# Mutating an antibody Fv against an Aeromonas nucleoside 2-deoxyribosyltransferase

Our target was this Aeromonas nucleoside 2-deoxyribosyltransferase sequence, possibly one domain of the protein: MKKVFIVVPFNQLVDTQLPRYLVRELLLKREGSLVLNPAVLPLGLEESEYAKICMALLSIAQEVHFLPGWESDRVSRALHAMAQTGEQVIHLDGLVSVSASHVERGCYEQES

Our starting antibody Fv was: VH: EVQLLESGGGLVQPGGSLRLSCAASGFTSSNSGLSWVRQAPGKGLEWVSAIDDGDGSTYYADSVKGRFTISRDNSKNTLYLQMNSLRAEDTAVYYCAKTIEFKMYWGQGTLVTVSS VL: DIQMTQSPSSLSASVGDRVTITCRASQSFSRVLNWYQQKPGKAPKLLIYATKKLQSGVPSRFSGSGSGTDFTLTISSLQPEDFATYYCQQQNWDFRATFGQGTKVEIK

This is the structural model for those sequences.
Amino acid sequence: MKKVFIVVPFNQLVDTQLPRYLVRELLLKREGSLVLNPAVLPLGLEESEYAKICMALLSIAQEVHFLPGWESDRVSRALHAMAQTGEQVIHLDGLVSVSASHVERGCYEQES
Amino acid sequence: EVQLLESGGGLVQPGGSLRLSCAASGFTSSNSGLSWVRQAPGKGLEWVSAIDDGDGSTYYADSVKGRFTISRDNSKNTLYLQMNSLRAEDTAVYYCAKTIEFKMYWGQGTLVTVSS
Amino acid sequence: DIQMTQSPSSLSASVGDRVTITCRASQSFSRVLNWYQQKPGKAPKLLIYATKKLQSGVPSRFSGSGSGTDFTLTISSLQPEDFATYYCQQQNWDFRATFGQGTKVEIK
């Protein structure tokens, strides 16, 4: 069963934003994935505590999904950068990429 | 492409102040930050301070909190370290560094000597 | 709060020897571990990033491995130019860094 981590930006842990991530989880479960979704964590965690949890979730995931708006949150930006150093398949909503660590695949994206 | 050039080191008496500068240029990404790392003579590397390029958040090692201030001037692409209340144990080579996607790039260092 | 402990603090070895330096983190959950070489009077030089990835221009005799809290730098066949001090470094997500105390490698 493929483990998929859904990145939920720290600044989107509010009632009006959480449904997008719960819906994404349902869709992924329908495809047979084991979903790691921090949207189900208790509200009120400090940013550093949230980051520690999310880094652990990333470390066990095979695939990581970013939805629009992740760029404005620094924990989400760090998770994106860390995923690019690992072997996770990175899904940017509407795009799929392989992390730069896969030299044997010959796929190199991102510059600037 | 990442280029870092420190300046401002020198000899200063205990209790004195000094401001280090670092001209920083080159590649930037969505996850980058600037920092100072120091090395006392004959000793290991010690992280001193960092500033997040994204939101400007700053962080300090306990050994320098309250005495040192990191800042940057985006119009000049320059990183600063204001060092106040200097002590003999602050004597070190100070390196400017830039972290881009978890890789740290180093300048050549500038020597600060705190001595009577 | 993360402490990095290197072992050994120093070693002497002959040209051609296999050298292993270990680094232990006080906490797990980060996979971003870098290795540096520093020669006297010079800035540190990146050898290995992200635990095992070889930096461009670094000889293939250098390799990195590890997971969790235990990490290793290996030099498969020590060369005279490898006399240096080696540091491990954990890079935190918020740009704090923690360095090991260093391992001095002396060539007999």
């Amino acid at each position: 069963m493929k483990k998929v981590f859904i990145v939920v930006p720290f600044n989107q842990l509010v009632d009006t934003q959480l449904p997008r991530y719960l819906v994404r989880e349902l869709l992924l479960k329908r495809e047979g994935s084991l979903v790691l979704n921090p949207a189900v964590l208790p509200l009120g965690l400090e940013e550093s505590e949230y980051a520690k949890i999310c880094m652990a979730l990333l470390s066990i995931a095979q695939e990581v999904h970013f939805l629009p708006g992740w760029e404005s949150d620094r924990v989400s930006r760090a998770l994106h950068a860390m995923a690019q150093t690992g072997e996770q398949v990175i899904h940017l909503d509407g795009l799929v990429s392989v992390s730069a660590s896969h030299v044997e695949r010959g796929c190199y994206e991102q510059e600037s | 492409e990442v280029q870092l050039l420190e300046s401002g080191g020198g000899l200063v008496q205990p209790g004195g102040s000094l401001r280090l500068s670092c001209a920083a240029s080159g590649f930037t990404s969505s996850n980058s930050g600037l920092s100072w790392v120091r090395q006392a003579p004959g000793k290991g590397l010690e992280w001193v301070s960092a500033i997040d390029d994204g939101d400007g958040s700053t962080y300090y090692a306990d050994s320098v909190k309250g005495r040192f201030t990191i800042s940057r001037d985006n119009s000049k692409n320059t990183l600063y370290l204001q060092m106040n209340s200097l002590r003999a144990e602050d004597t070190a080579v100070y390196y400017c560094a830039k972290t881009i996607e978890f890789k740290m790039y180093w300048g050549q260092g500038t020597l600060v000597t705190v001595s009577s | 709060d993360i402490q990095m402990t290197q072992s050994p603090s120093s070693l002497s070895a002959s040209v051609g020897d296999r050298v292993t330096i270990t680094c232990r983190a006080s906490q797990s959950f980060s996979r971003v571990l870098n290795w540096y070489q520093q020669k006297p009077g010079k800035a540190p030089k990146l050898l290995i990033y992200a635990t095992k990835k070889l930096q461009s221009g670094v000889p293939s005799r250098f390799s990195g491995s590890g997971s969790g809290t235990d990490f290793t730098l290996t030099i498969s066949s020590l060369q005279p130019e490898d006399f240096a001090t080696y540091y491990c470094q954990q890079q935190n997500w918020d740009f704090r860094a923690t360095f090991g105390q260093g391992t001095k490698v002396e060539i007999k």

Binder residues carry HC or LC for heavy or light chain, and unprefixed residues belong to the target. Numbering is sequential along each chain. Every structure and binding outcome here was predicted, and none was measured.

The site was mostly helical. HC CDR-H2 met R74 with salt bridges and hydrogen bonds, while HC S30 and HC N31 lay against R77. HC F102 covered A78, A81 and M82, and LC W93 reached from E47, A51 and M55 across to R74, V75 and A78. At the edge, LC K53 touched T85. We'll compare each mutant with the running best, beginning with this design.

## HC G54D and HC D55R

On this prediction, HC G54D with HC D55R would make binding weaker. Both new side chains found salt bridges, HC D54 with R77 and HC R55 with E47. But position 55 now placed a positive charge beside R74, its former partner, and HC S57 lost its hydrogen bond to that arginine. Repulsion probably outweighed the new pairings.

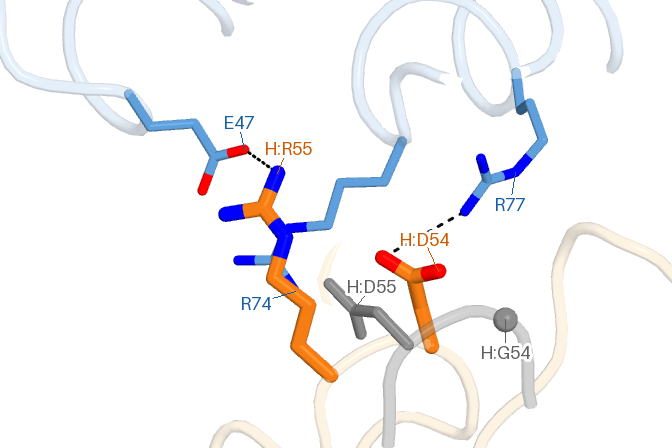
HC D55R and HC G54D near E47, R74 and R77, with old side chains gray, new ones orange and target residues blue. Only one of the repeated predictions is pictured each time, with dashes for its possible hydrogen bonds; some don't hold up in repeat predictions, and the text doesn't count them.

## LC K53N and LC W93D

LC K53N with LC W93D strongly disfavored predicted binding. The mutant had no reliable placement, so we can only ask what was removed. The lysine had hydrogen-bonded to the T85 backbone, and the tryptophan had covered a broad, largely nonpolar patch. A small, charged aspartate seems a poor substitute there, though either mutation could have contributed.

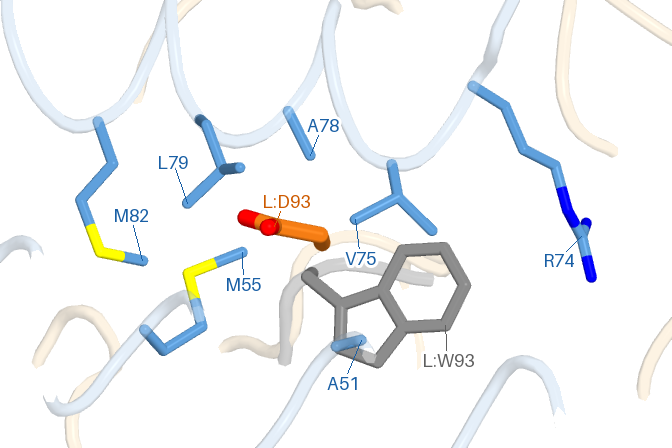
LC W93D overlaid on the earlier pose, near A51, M55, R74, V75 and A78.

## HC D55R and HC S57N

After HC D55R and HC S57N, the modelled binder held on far more loosely than the running best. No dependable pose emerged. Both original residues had bonded to R74, and this second setback involving HC D55R suggested that arginine facing arginine was costly.

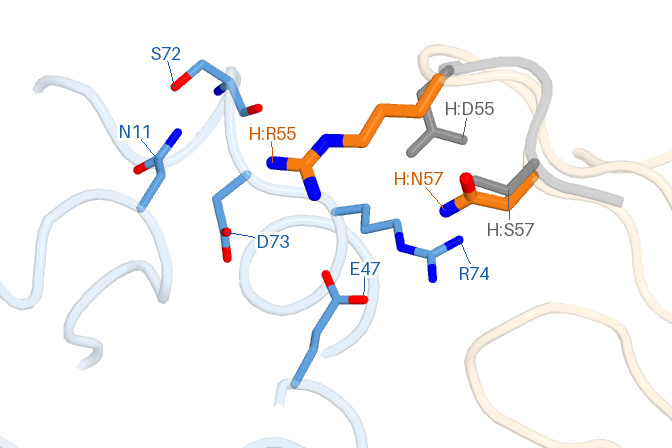
HC S57N and HC D55R overlaid on the earlier pose, near E47, D73 and R74.

## HC F27Q and HC G54K

The sequence containing HC F27Q and HC G54K was predicted to bind more tightly, and became the running best. HC position 27 made no stable contact either way. HC K54 packed against R77, which glycine had only grazed, and HC D55 gained a salt bridge to R77. Lysine beside arginine may surprise you, but its long hydrocarbon stem can supply packing while a neighboring acid offsets the charge.

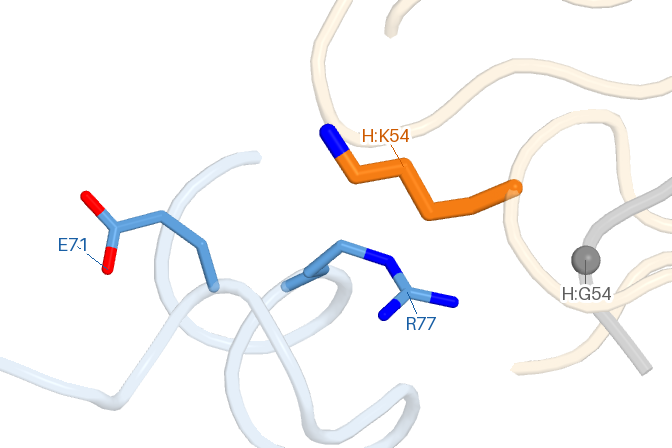
HC G54K beside E71 and R77.

## HC Q27F and HC E101Y

HC Q27F with HC E101Y would weaken binding, by this prediction. The restored phenylalanine stayed off the target. Tyrosine hardly reached A81, where glutamate had packed, and HC N31 slipped off R77. The bulky ring may have fitted this spot poorly.

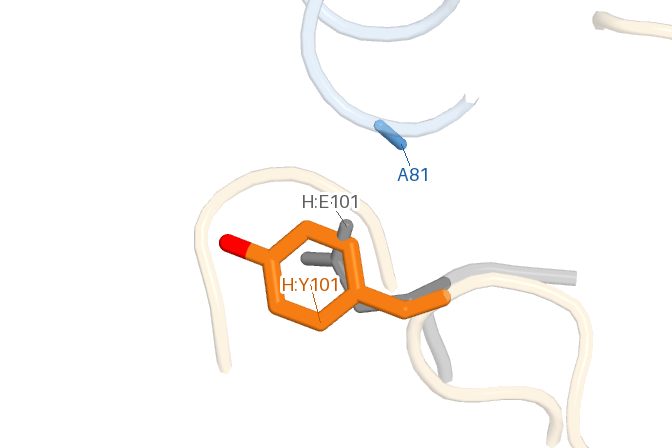
HC E101Y near A81, with the old binder overlaid on the new pose.

## HC Q27E, HC Y59W, HC F102W and LC R31K

Together, HC Q27E, HC Y59W, HC F102W and LC R31K disfavored modelled binding. HC W59 traded a hydrogen bond to R74 for packing, although HC D55 picked up a salt bridge there. HC W102 reached M55 just as LC W93 lost it, so the larger ring may merely have displaced its neighbor. HC E27 and LC K31 made no lasting contact.

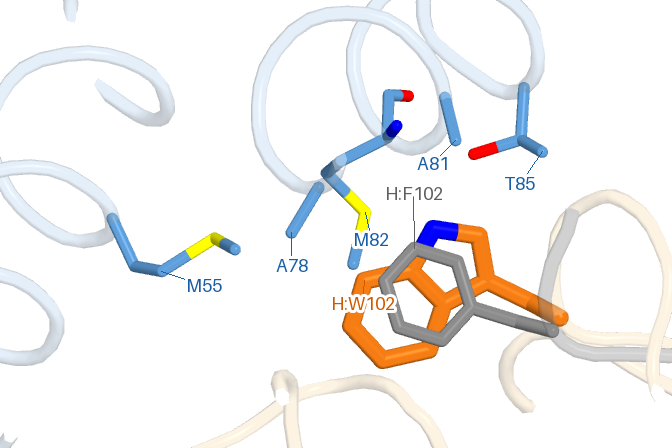
HC F102W near M55, A78, A81 and M82, with the old binder overlaid on the new pose.

## HC E101D and LC S30F

After HC E101D and LC S30F, the binder was expected to hold on more tightly, and we carried both forward. The shorter acid still packed against A81. Serine had touched M82, whereas phenylalanine spanned M55 as well. Flexible methionines fit well around aromatic rings, making this a plausible source of the gain, though the mutations were not separated.

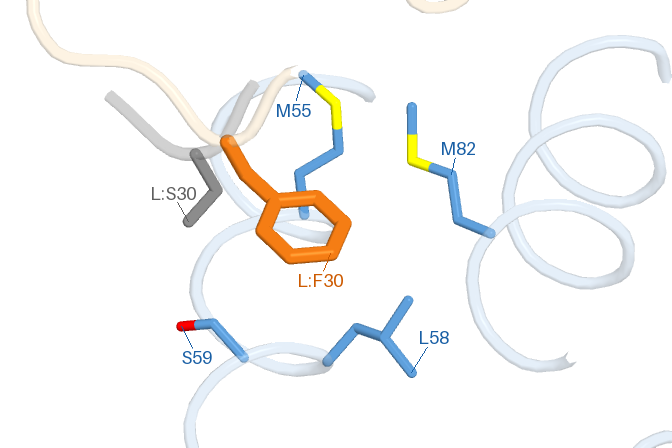
LC S30F among M55, L58, S59 and M82.

## HC S29L, HC S57Q, HC F102L and LC K52R

The sequence containing HC S29L, HC S57Q, HC F102L and LC K52R bound far more loosely in the prediction. HC L102 kept A81 and M82 but missed A78. HC Q57 no longer hydrogen-bonded to R74, and the bonds from HC Y59 to R74 and the HC S30 backbone to R77 also vanished. HC L29 and LC R52 had no steady partners. Packing and polar contacts had eroded together.

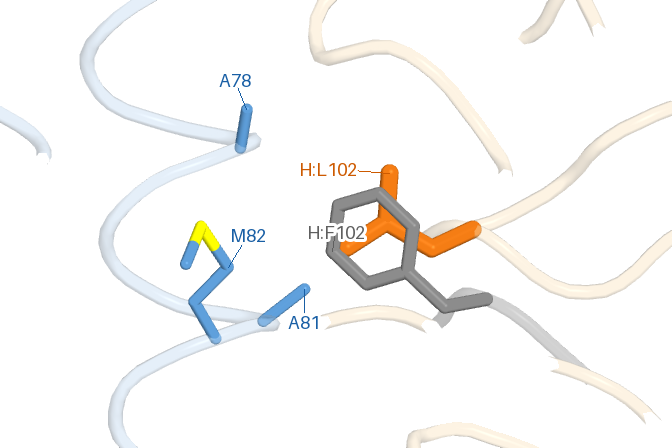
HC F102L beside A78, A81 and M82.

## HC S30D and HC S57W

On this prediction, HC S30D with HC S57W would leave binding about the same, so the running best stayed. HC D30 lost packing on W70 but kept the hydrogen bond to R77, which came from its backbone. HC W57 packed against R74 instead of bonding to it. New contacts from HC N31 to A78 and LC V32 to M82 may have balanced the losses.

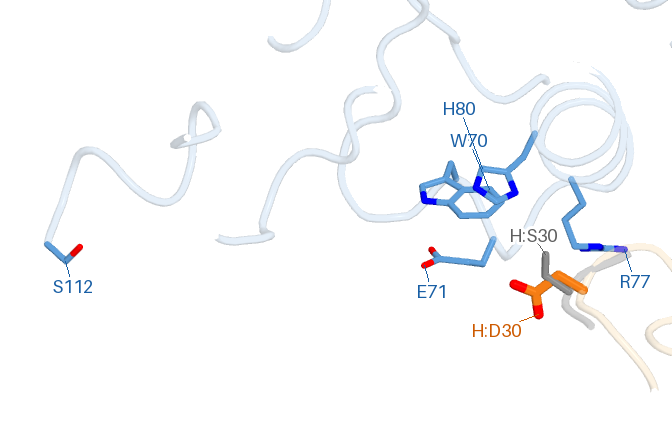
HC S30D near W70, E71, R77 and H80.

## HC D55T and HC F102L

HC D55T with HC F102L strongly disfavored computed binding. Neutral threonine gave up the salt bridge to R77, and leucine again missed A78. Both mutants with this leucine fared badly, hinting that HC position 102 needed a ring, but each had also lost polar contacts.

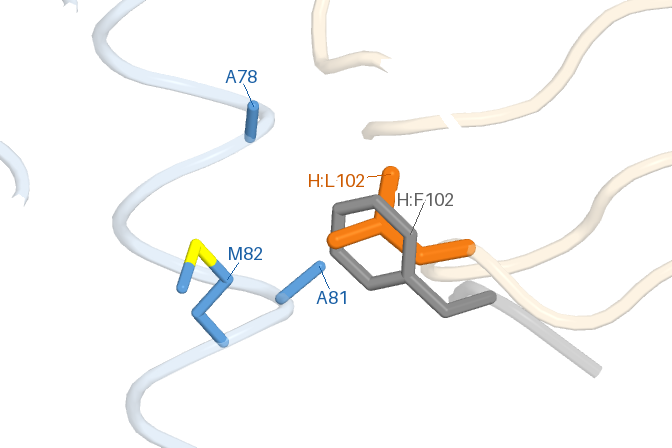
HC F102L against A78, A81 and M82.

## HC N31F and HC F102Y

After HC N31F and HC F102Y, the predicted hold was about as tight as the running best's, and neither was kept. HC F31 added A78 to its packing on R77 and A81. HC Y102 retained A81 and M82 and hydrogen-bonded to the A78 backbone, while LC V32 gained M82. These extra contacts did not explain the flat result.

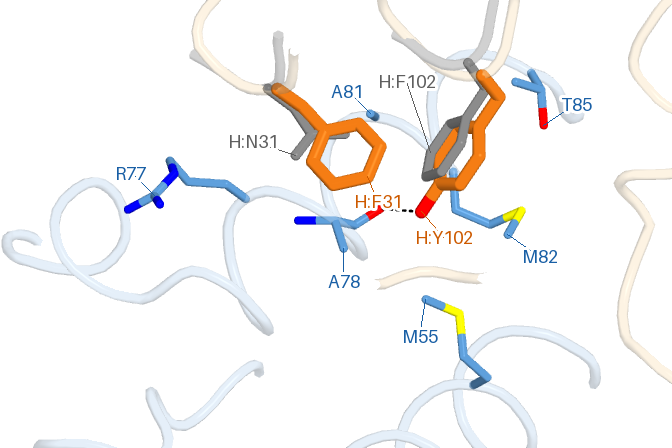
HC F102Y and HC N31F around R77, A78, A81 and M82.

## HC S57G and LC W93Y

The sequence containing HC S57G and LC W93Y bound with roughly unchanged computed tightness, and was set aside. Glycine dropped the hydrogen bond to R74. Tyrosine covered most of the tryptophan's patch, losing A78 but adding S48 and a hydrogen bond to E47. Apparently another aromatic could do this job.

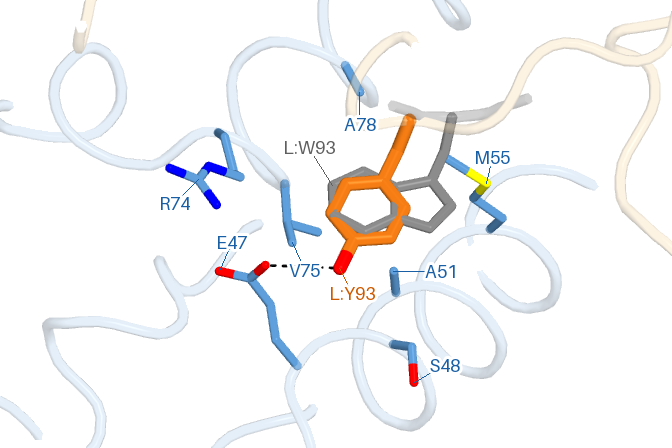
LC W93Y near E47, S48, A51, M55, R74 and V75.

## HC D55H, HC S57R, HC D101S and HC F102Y

HC D55H, HC S57R, HC D101S and HC F102Y would make predicted binding much weaker. No trustworthy pose was found. The mutant removed the acid paired with R77 and put arginine where serine had bonded to R74. Since HC F102Y had already been tolerated, charge mismatch was a likelier culprit, although HC D101S also removed a residue that had packed on A81.

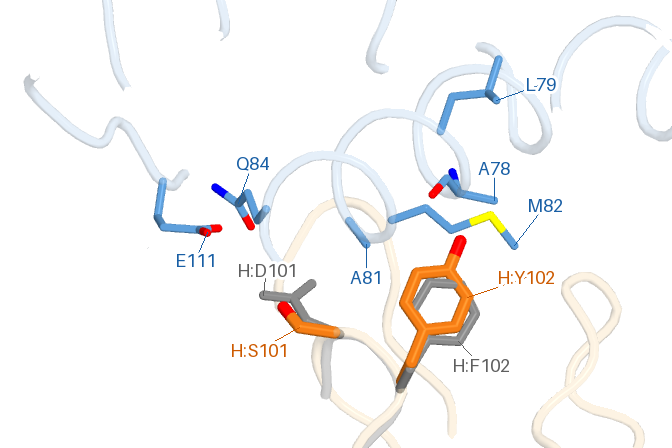
HC F102Y and HC D101S overlaid on the earlier pose, near A78, A81, M82 and Q84.

## HC S30V, HC N31F, HC D53E and LC A97S

Together, HC S30V, HC N31F, HC D53E and LC A97S favored predicted binding, giving a new running best. HC V30 kept the W70 packing and the backbone bond to R77, with a more hydrophobic side chain. HC F31 covered R77, A78 and A81, while HC F102 and LC W93 withdrew from A78. HC E53 and LC S97 stayed off the target, and LC R31 gained a hydrogen bond to Q88. HC N31F had appeared earlier without a net gain, so we cannot credit it alone.

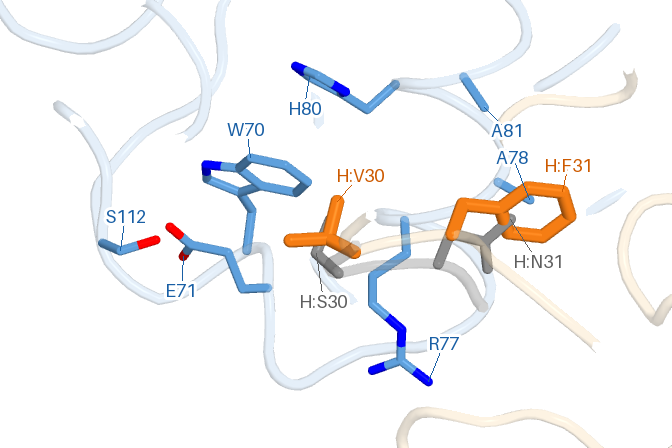
HC S30V and HC N31F near W70, R77, A78 and A81.

## HC F31Y, HC D101E, LC F30D and LC Y49I

After HC F31Y, HC D101E, LC F30D and LC Y49I, the modelled binder held on about as tightly, and the running best remained. Both HC mutations preserved their contacts. LC D30 kept M55 and reached the target's K52, but lost L58, S59 and M82. LC F29 moved onto M55, A56 and S59, perhaps covering for the missing ring. Framework residue LC I49 only brushed T85, while LC A50 lost T85 and LC R31 lost Q88.

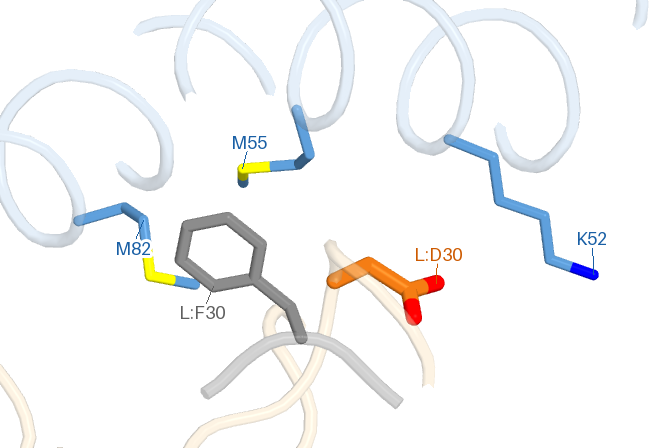
LC F30D near the target's K52, M55 and M82, with the old binder overlaid on the new pose.

## HC F102Y and LC V32L

The sequence containing HC F102Y and LC V32L was predicted to bind more tightly, and took over as the running best. Tyrosine kept the packing on A81 and M82. Leucine settled against M82, which the shorter valine had only skimmed, and HC D101 gained a hydrogen bond to Q84. Closer packing on the methionine may have outweighed LC F30 leaving L58 and S59, and LC R31 leaving Q88.

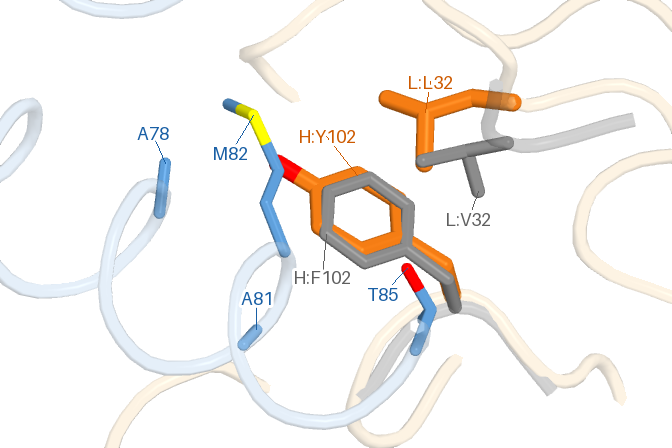
HC F102Y and LC V32L around A78, A81, M82 and T85.

## HC K54T and HC D101L

On this prediction, HC K54T with HC D101L would make binding far weaker. The binder adopted a different pose. HC T54 left R77 and just grazed S48, while HC L101 exchanged A81 and the Q84 hydrogen bond for A78, M82 and Y108. The original residues may have helped set the orientation.

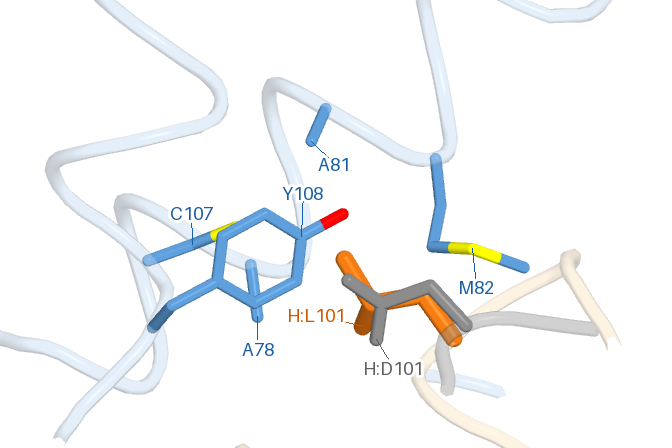
HC D101L near A78, A81, M82 and Y108, with the old binder overlaid on the new pose.

## HC F31Y, HC Y59H, LC F30Y and LC R31K

HC F31Y, HC Y59H, LC F30Y and LC R31K had an essentially neutral influence on predicted binding, and were not kept. HC Y31 packed as before, and LC Y30 shifted from M55 to L58 and S59 while retaining M82. Hydrogen bonds disappeared from HC H59 to R74, from LC K31 to T85 and the M82 backbone, and from HC D101 to Q84. New contacts with A78, from HC Y102 and LC W93, may have compensated.

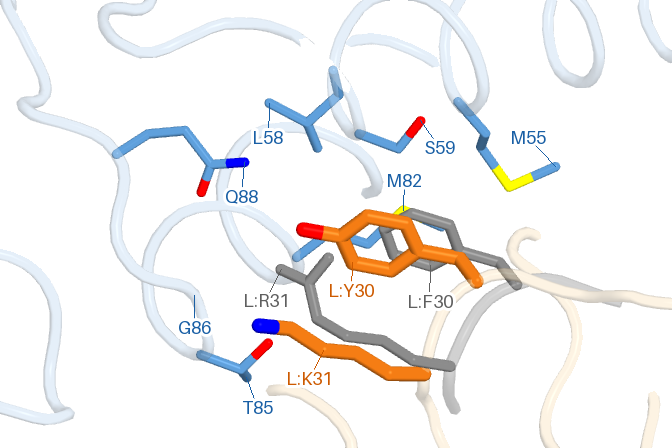
LC F30Y and LC R31K near M55, L58, S59, M82 and T85.

## What this target wants from a binder

The best design overall was the mutant that added HC F102Y and LC V32L: VH: EVQLLESGGGLVQPGGSLRLSCAASGQTSVFSGLSWVRQAPGKGLEWVSAIDEKDGSTYYADSVKGRFTISRDNSKNTLYLQMNSLRAEDTAVYYCAKTIDYKMYWGQGTLVTVSS VL: DIQMTQSPSSLSASVGDRVTITCRASQSFFRLLNWYQQKPGKAPKLLIYATKKLQSGVPSRFSGSGSGTDFTLTISSLQPEDFATYYCQQQNWDFRSTFGQGTKVEIK

It also carried HC F27Q, S30V, N31F, D53E, G54K and E101D, and LC S30F and A97S. Its predicted binding was far better than the starting design's, with a confidently modelled interface.

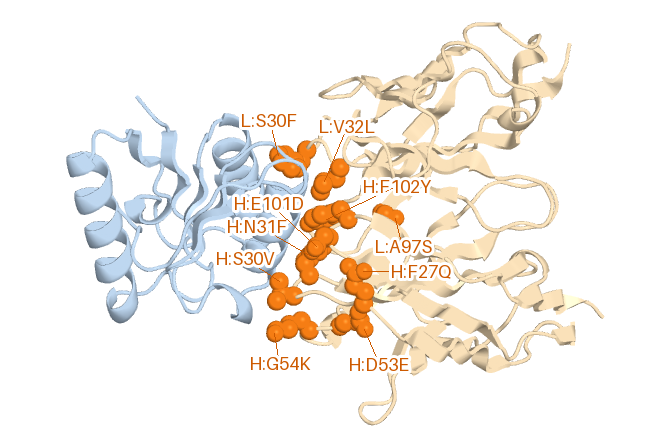
The final complex, target pale blue and binder pale orange, with side chains that differ from the start as orange spheres.

Because mutations came in groups, the lessons are inferences. At R74 and R77, the predictions favored acids, supplied by HC D52 and HC D55, with HC K54 and HC F31 packing on R77 and HC V30 on W70. The hydrogen bonds from HC S57 and HC Y59 to R74 looked more negotiable.

Across the nonpolar face, they favored phenylalanine or tyrosine at HC 102 on A81 and M82, and tryptophan or tyrosine at LC 93 on A51, M55 and V75. LC L32 and the more replaceable LC F30 completed the cover of M82. At the rim, they favored an acid at HC 101 beside A81 and Q84, with LC R31 and LC K53 bonding around T85.

The predictions argued against replacing the acid at HC 55, placing arginine beside R74, using leucine or tryptophan at HC 102, putting tyrosine or leucine at HC 101, or trading the ring at LC 93 for aspartate.